# Tuning a minibinder against an antibiotic biosynthesis monooxygenase

The target is an antibiotic biosynthesis monooxygenase from Halobacteriaceae. Its binding site spans helices, neighbouring strands and a long loop that mixes charged side chains with rings.

Target sequence: MIVVQNRFEIAPGYEEAFVERFSERRGEVESQPGFHHFQLLSPATEDTETFVSMSYWDSLSAYQAWTESEAFERAHDRDAPREMFESHPTLEIHEVELEAGRFTTDA

Starting binder, 84 residues: GRFLRELKEPVAGFSPDEGKFVLDAVEDMASKVERSTPVRAQLHILNAMVFFKQIRSDPPPSEQELLDQIKAIMEARIAELKAQ

In silico complex, binder last:
């Protein structure tokens, strides 16, 4: 299982608008083959500066298939003001080596 | 480095602030591409292209073509690095 992280530096005043952009995307991704879980993370402390979209997939191939799908295109066919972002997003892909507990947002 | 400086000119069609933003992102992608497999490099390029498309409302066809050219250049750079 892999986790795909997209890390965003969001300008002051755009936080709520940024979060709202993800509400429609979850409807498209949740039905994809090999999709496992999604979380949108916001800064919880003053010294935390980034938002992170976290998606969990059975494999890198499953994620790649999602990125090539019409559903992915529809989920990302939304404009955003350039001023919302202080920098380009940073993509990081990790393998899940250990998993314990449960996601609280699933309750 | 030198590859990213050669890309500075192809960002025509973006405003000066957008152009700088694009070049910074391409420079970051190039550093990751040098350490990545072709598949992972394609995912980084796609992630950046999706982002650039989203920050431009209805980009002109020439701007879309430029974004596709950036993708092709990054893929060619990956192939060159793999040949070394």
């Amino acid at each position: 299982m892999i986790v795909v992280q997209n890390r965003f530096e969001i300008a002051p005043g755009y936080e709520e608008a940024f979060v709202e952009r993800f509400s429609e995307r979850r409807g498209e991704v949740e039905s994809q083959p090999g999709f496992h879980h999604f979380q949108l993370l916001s800064p919880a402390t003053e010294d935390t500066e980034t938002f992170v979209s976290m998606s969990y997939w059975d494999s890198l191939s499953a994620y790649q298939a999602w990125t090539e799908s019409e559903a992915f295109e529809r989920a990302h066919d939304r404009d955003a003001p350039r001023e919302m972002f202080e920098s380009h997003p940073t993509l990081e892909i990790h393998e899940v080596e250990l998993e314990a507990g449960r996601f609280t947002t699933d309750a | 480095g030198r590859f990213l400086r050669e890309l500075k000119e192809p960002v025509a069609g973006f405003s000066p602030d957008e152009g700088k933003f694009v070049l910074d992102a391409v420079e970051d992608m190039a550093s990751k591409v040098e350490r990545s497999t072709p598949v992972r490099a394609q995912l980084h390029i796609l992630n950046a292209m999706v982002f650039f498309k989203q920050i431009r409302s209805d980009p002109p066809p020439s701007e879309q073509e430029l974004l596709d050219q950036i993708k092709a250049i990054m893929e060619a750079r990956i192939a060159e690095l793999k040949a070394q």

Every structure and every effect on binding described here comes from computation, not experiment. Each round makes one mutation in the template, the best binder so far.

## Round 1: Ile55→Glu

Does Ile55→Glu improve predicted recognition of the target?

Prediction: No, recognition worsens greatly. Ile55, in the binder's third helix, rests against target Arg82 and Phe85, while the glutamate variant cannot be placed reliably. Burying a charge beside Phe85 probably costs more than pairing with Arg82 could repay.

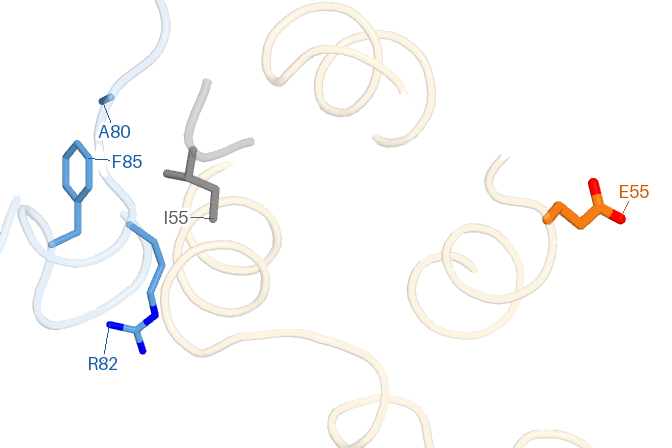
Ile55→Glu overlaid on the template's pose, with the old side chain gray, the new one orange, and target Ala80, Arg82 and Phe85 blue. Here and below, any dashes link polar atoms that lie close in one sampled model; some don't hold up in repeat predictions, and the text doesn't count them.

## Round 2: Leu43→Val

Is Leu43→Val expected to favour binding?

Prediction: No, it is unfavourable. Leu43, in helix 3, meets target Leu60 and Tyr63. With valine the binding geometry becomes uncertain, perhaps because the shorter side chain cannot reach this hydrophobic patch.

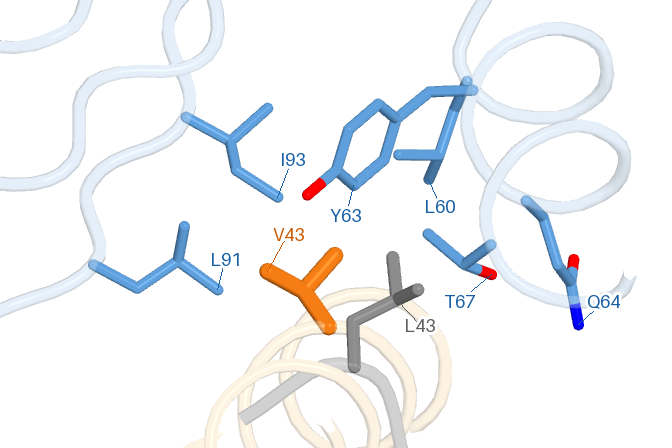
Leu43→Val overlaid on the template's pose, near target Leu60, Tyr63 and Thr67.

## Round 3: Asp17→Lys

Is the Asp17→Lys variant modelled as a stronger or weaker binder than the template?

Prediction: Stronger, and it becomes the template. Asp17, in helix 2, only grazes target Arg82. Lysine makes no lasting contact here, but binder Glu63 gains a salt bridge with Arg82. Removing the aspartate may free that arginine, and a positive charge may suit this acidic target.

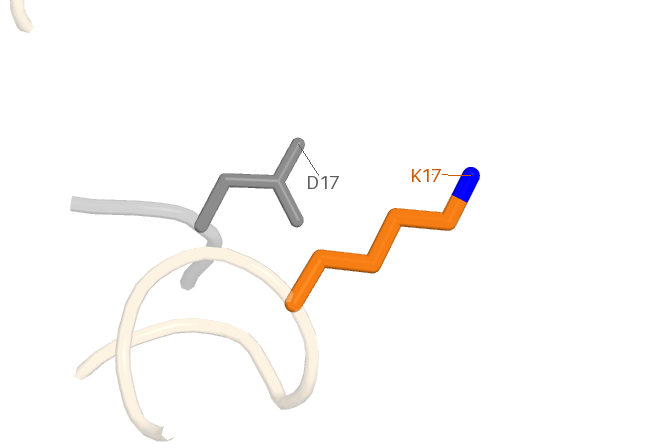
Asp17→Lys, with no target residue near enough to draw.

## Round 4: Ala48→Asn

Does Ala48→Asn confer better predicted recognition?

Prediction: No, recognition worsens sharply. Ala48, in helix 3, has no steady target partner, so contacts do not explain why the variant lacks a dependable pose. A larger, polar side chain might disturb the binder's own packing.

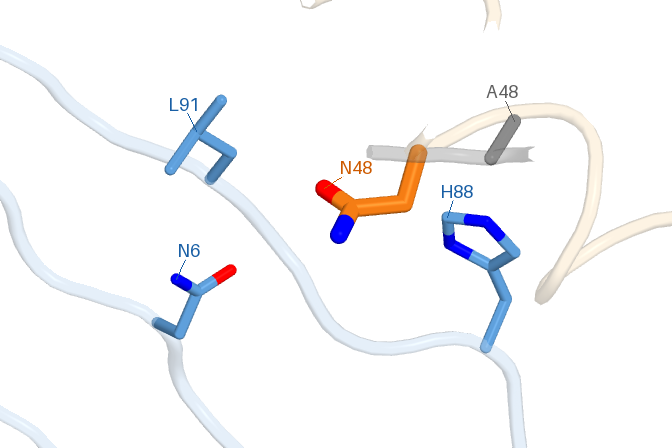
Ala48→Asn with target Asn6, His88 and Leu91.

## Round 5: Phe21→Ile

Is Phe21→Ile a favourable change for modelled binding?

Prediction: No, it is highly unfavourable. Phe21, in helix 2, lies against target Ser87, and the isoleucine variant finds no convincing placement. Branching next to the backbone may be the wrong shape for this loop.

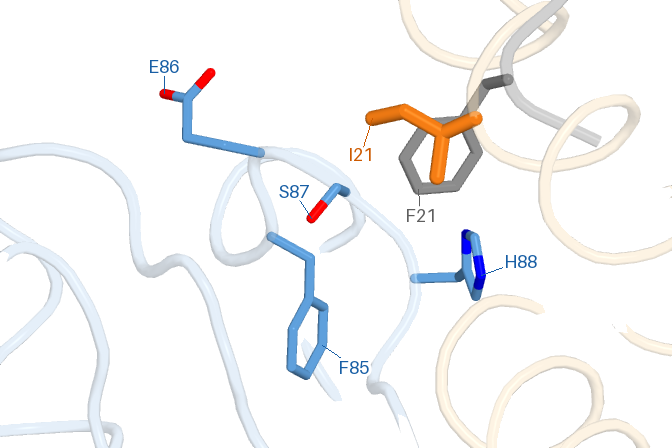
Phe21→Ile beside target Phe85, Glu86, Ser87 and His88.

## Round 6: Phe21→Ser

Is the Phe21→Ser variant expected to bind more strongly or more weakly than the template?

Prediction: Far more weakly. The ring that covers target Ser87 is gone, and the complex is again poorly defined. Serine is probably too small to fill the space.

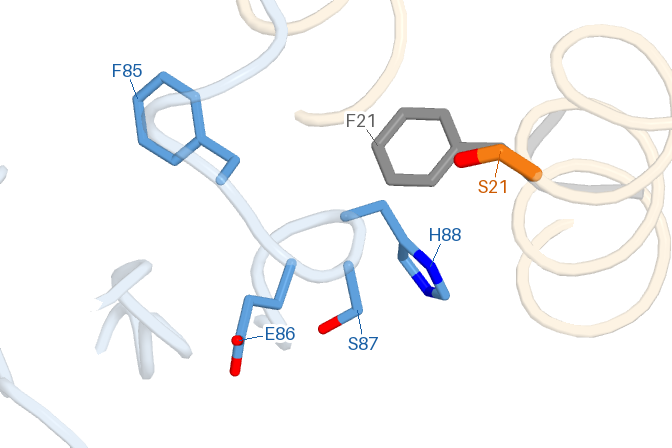
Phe21→Ser beside target Phe85, Glu86, Ser87 and His88.

## Round 7: Asn47→Ser

Does Asn47→Ser improve computed recognition?

Prediction: No, recognition is much worse. Asn47, in helix 3, hydrogen-bonds to target Asn6 and leans on Leu91. The serine variant has no trustworthy pose, plausibly because its hydroxyl falls short of where the amide reaches.

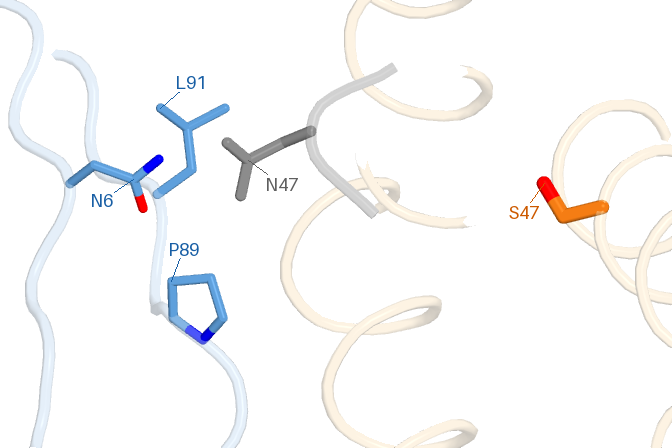
Asn47→Ser overlaid on the template's pose, near target Asn6, Pro89 and Leu91.

## Round 8: Arg40→Val

Is Arg40→Val predicted to be favourable for binding?

Prediction: Yes, highly favourable, and the template adopts it. Both side chains, early in helix 3, merely brush target Leu60. Binder Gln54 gains a hydrogen bond to target Arg21, while binder Val39 and Glu63 lose contact with target Leu60 and Arg82, respectively. These shifts hardly explain the gain, though a compact nonpolar residue may sit better beside a hydrophobic patch.

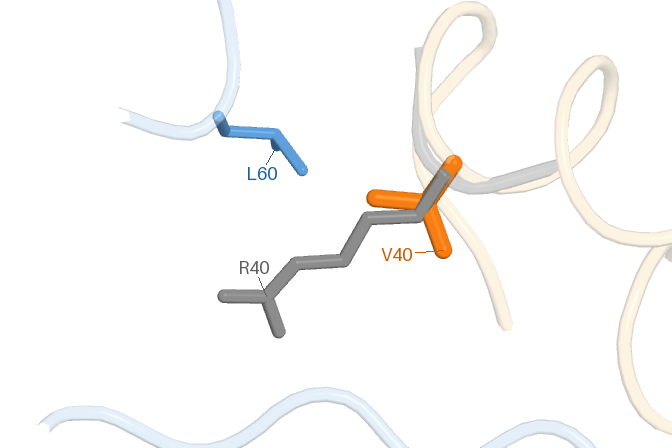
Arg40→Val next to target Leu60.

## Round 9: Leu43→Met

Does Leu43→Met give a stronger or weaker predicted binder?

Prediction: Much weaker. Methionine keeps target Leu60 and Tyr63 but trades Thr67 for Gln64. Binder Phe21 exchanges target Arg82 for His88, binder Ser57 gains a hydrogen bond to target Asp79, and binder Gln54 loses its bond to target Arg21. The flexible, unbranched chain may seat the helix differently.

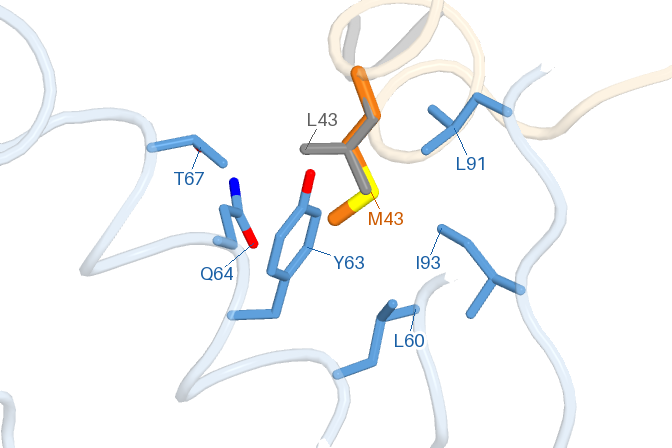
Leu43→Met among target Leu60, Tyr63, Gln64 and Thr67.

## Round 10: Phe51→Leu

Is Phe51→Leu expected to improve recognition?

Prediction: No, recognition worsens greatly. Phe51, in helix 3, nestles among target Phe85, His88 and Pro89, whereas the leucine variant does not dock convincingly. Hydrophobicity alone seems insufficient among these rings.

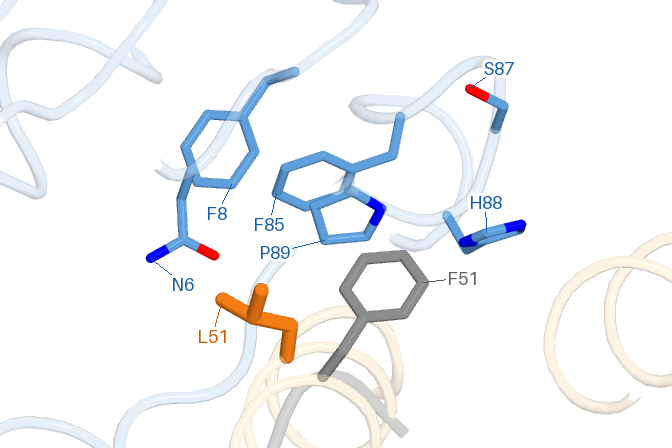
Phe51→Leu facing target Phe85, His88 and Pro89.

## Round 11: Leu43→Ile

Is Leu43→Ile a favourable change for predicted binding?

Prediction: No, it is strongly unfavourable. Isoleucine retains target Leu60 and Tyr63 but misses Thr67. Binder Asp28 loses its hydrogen bond to target His88, although binder Ser57 gains one to target Asp79. Since isoleucine and leucine are isomers, shape is the likely cause.

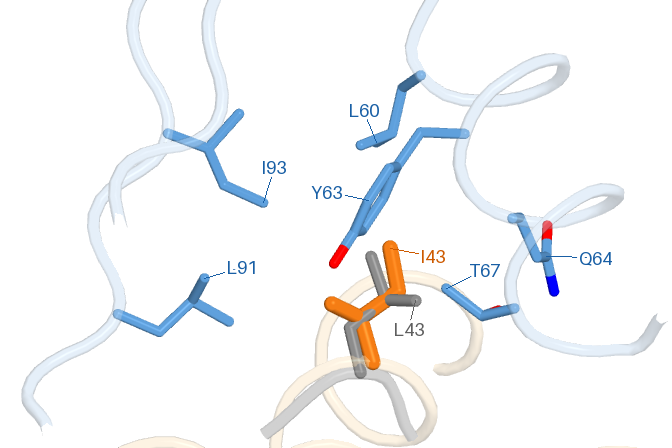
Leu43→Ile among target Leu60, Tyr63 and Thr67.

## Round 12: Phe21→Arg

Is the Phe21→Arg variant a stronger or weaker modelled binder than the template?

Prediction: Weaker. Packing against target Arg82 and Ser87 gives way to hydrogen bonds with the backbone of target Arg82 and Phe85. Binder Glu63 regains its salt bridge, but binder Gln54 loses hydrogen bonds to the target's Arg21 and His76. The new polar contacts apparently fail to cover the losses.

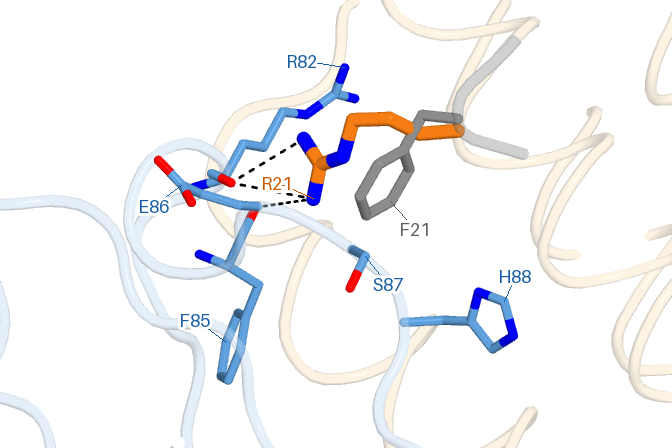
Phe21→Arg near target Arg82, Phe85 and Ser87.

## Round 13: Pro59→Leu

Does Pro59→Leu confer improved predicted recognition?

Prediction: Yes, recognition improves greatly, making this the template. Pro59, in the loop after helix 3, has no stable target contact, whereas leucine presses against target Arg82. Binder Glu18 also packs against that arginine, binder Ser57 hydrogen-bonds to target Asp79, and binder Asp58 meets target Pro81. Both the added nonpolar surface and a freer backbone could contribute.

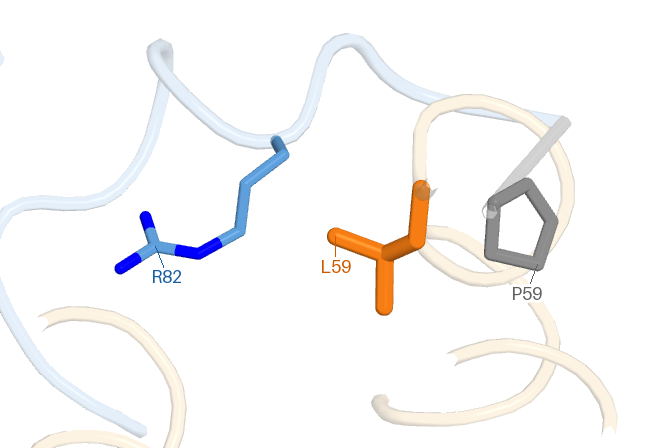
Pro59→Leu next to target Arg82.

## Round 14: Glu18→Asp

Is Glu18→Asp expected to be favourable for binding?

Prediction: It is neutral, so the template keeps glutamate. This helix 2 position retains its salt bridge with target Arg82 but stops packing against it, while binder Phe21 picks up target Phe85. Aspartate also avoids the like charge of target Glu83, which may offset the lost packing.

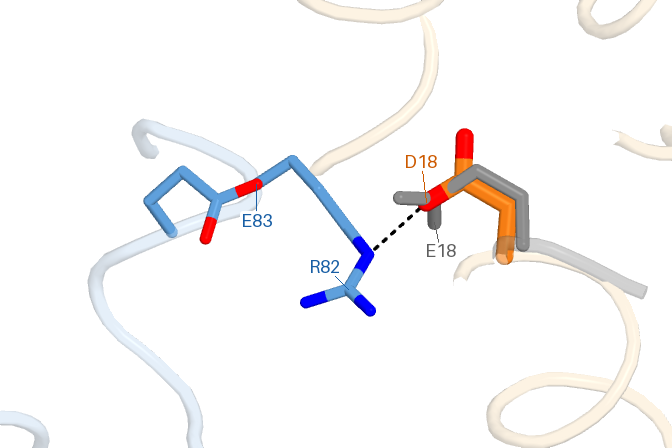
Glu18→Asp with target Arg82 and Glu83.

## Round 15: His44→Phe

Does His44→Phe strengthen or weaken computed binding?

Prediction: It weakens it. Either ring, projecting from helix 3, touches target Leu91, so the contacts leave the result unexplained. Histidine's smaller size or polarity may matter.

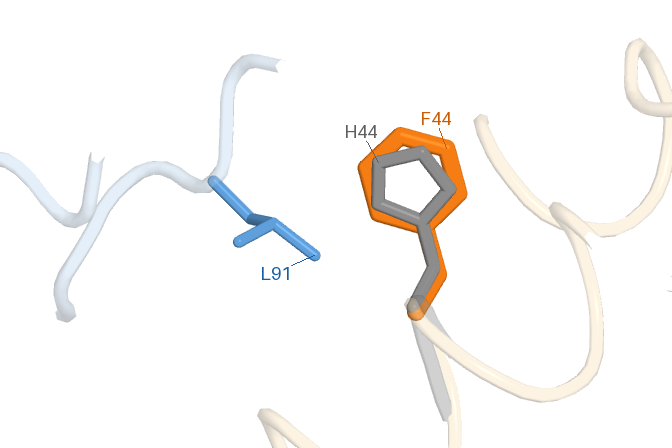
His44→Phe beside target Leu91.

## Round 16: Phe51→His

Does Phe51→His improve modelled recognition?

Prediction: No; recognition is essentially unaffected, and Phe51 stays. Histidine holds target Phe85 and Pro89 but loses His88, while binder Phe21 gains target Phe85. Given leucine's poor showing, a flat aromatic ring appears to be what counts.

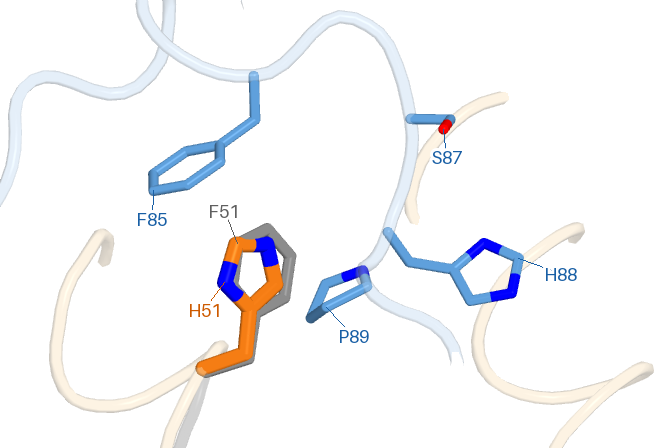
Phe51→His facing target Phe85, His88 and Pro89.

## Round 17: Gln54→Leu

Is Gln54→Leu predicted to favour binding?

Prediction: It neither helps nor harms, and is not kept. Gln54, in helix 3, hydrogen-bonds to the backbone of target His76. Leucine instead lies against target Asp79, Ala80 and Phe85, preserving the main-chain bond to Ala80. Packing seems to compensate for the lost hydrogen bond.

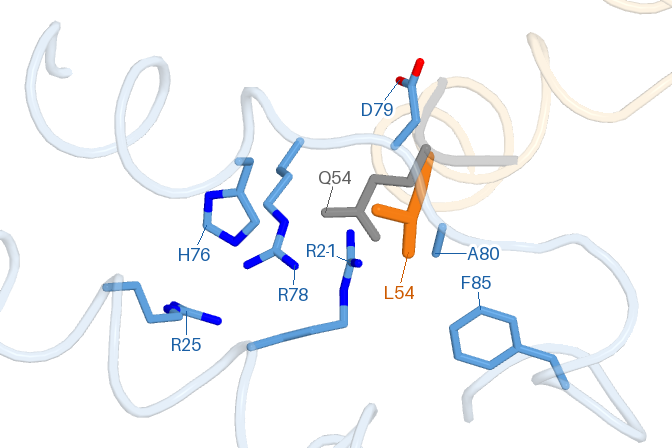
Gln54→Leu among target His76, Asp79, Ala80 and Phe85.

## Round 18: Lys82→His

Is the Lys82→His variant a stronger or weaker predicted binder?

Prediction: Neither; it is about on par, and the template stands. Binder Lys82, in helix 4, only skims target Glu68, and histidine has no consistent partner. Although binder Phe21 gains target Phe85, the mutated position looks peripheral.

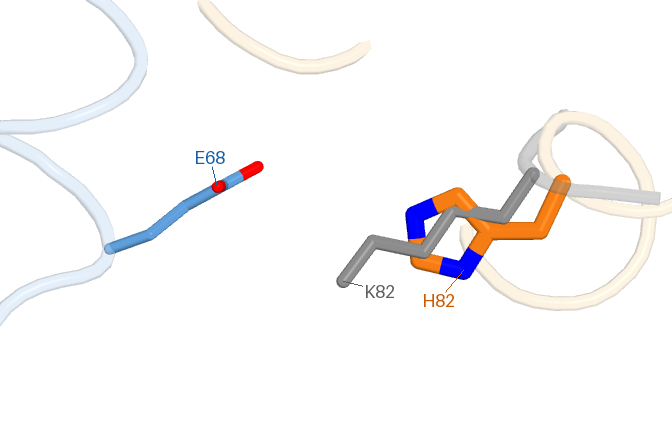
Lys82→His near target Glu68.

## Round 19: Phe21→Leu

Does Phe21→Leu confer better computed recognition?

Prediction: No; recognition is about the same, and Phe21 remains. Leucine covers target Arg82 and Ser87 as phenylalanine does. Taken with isoleucine, serine and arginine, this suggests a need for nonpolar bulk without branching next to the backbone.

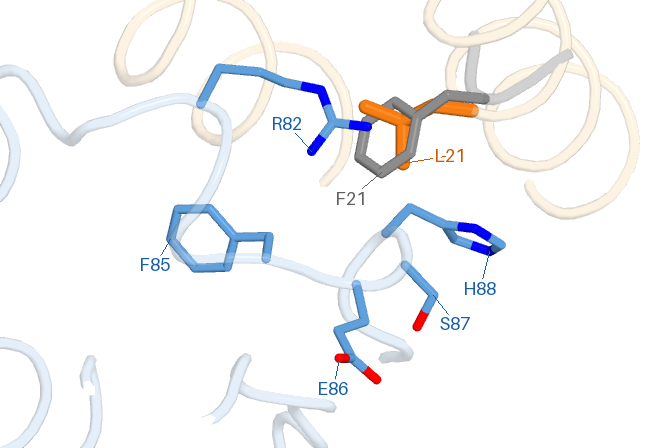
Phe21→Leu near target Arg82, Phe85 and Ser87.

## What this target wants

The best design is Asp17→Lys + Arg40→Val + Pro59→Leu, predicted to bind far better than the start. In its confidently modelled interface, binder Lys17 forms a salt bridge with target Glu83.

Final sequence: GRFLRELKEPVAGFSPKEGKFVLDAVEDMASKVERSTPVVAQLHILNAMVFFKQIRSDLPPSEQELLDQIKAIMEARIAELKAQ

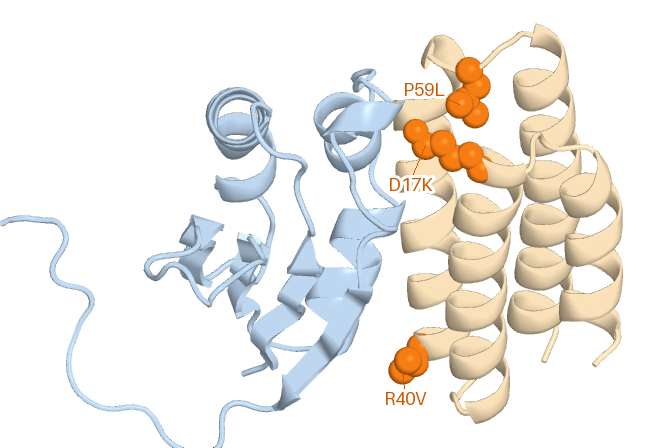
The final complex, with the target pale blue, the binder pale orange and side chains that differ from the start as orange spheres.

The predictions favour an interface carried by the binder's third helix: leucine at 43 against target Leu60, Tyr63 and Thr67, asparagine at 47 bonded to target Asn6, an aromatic ring at 51, and nonpolar isoleucine at 55 beside target Phe85. They prefer histidine to phenylalanine at 44 and accept glutamine or leucine at 54. Around target Arg82, they favour a binder with phenylalanine or leucine at 21 and leucine at 59, with either acid serving at 18. At the edges, they prefer lysine at 17 and valine at 40.

They argue against reshaping binder Leu43, even conservatively, shortening Asn47, putting a larger polar residue at 48, removing the ring at 51 or placing an acid at 55. At binder position 21, they disfavour small, charged or β-branched side chains.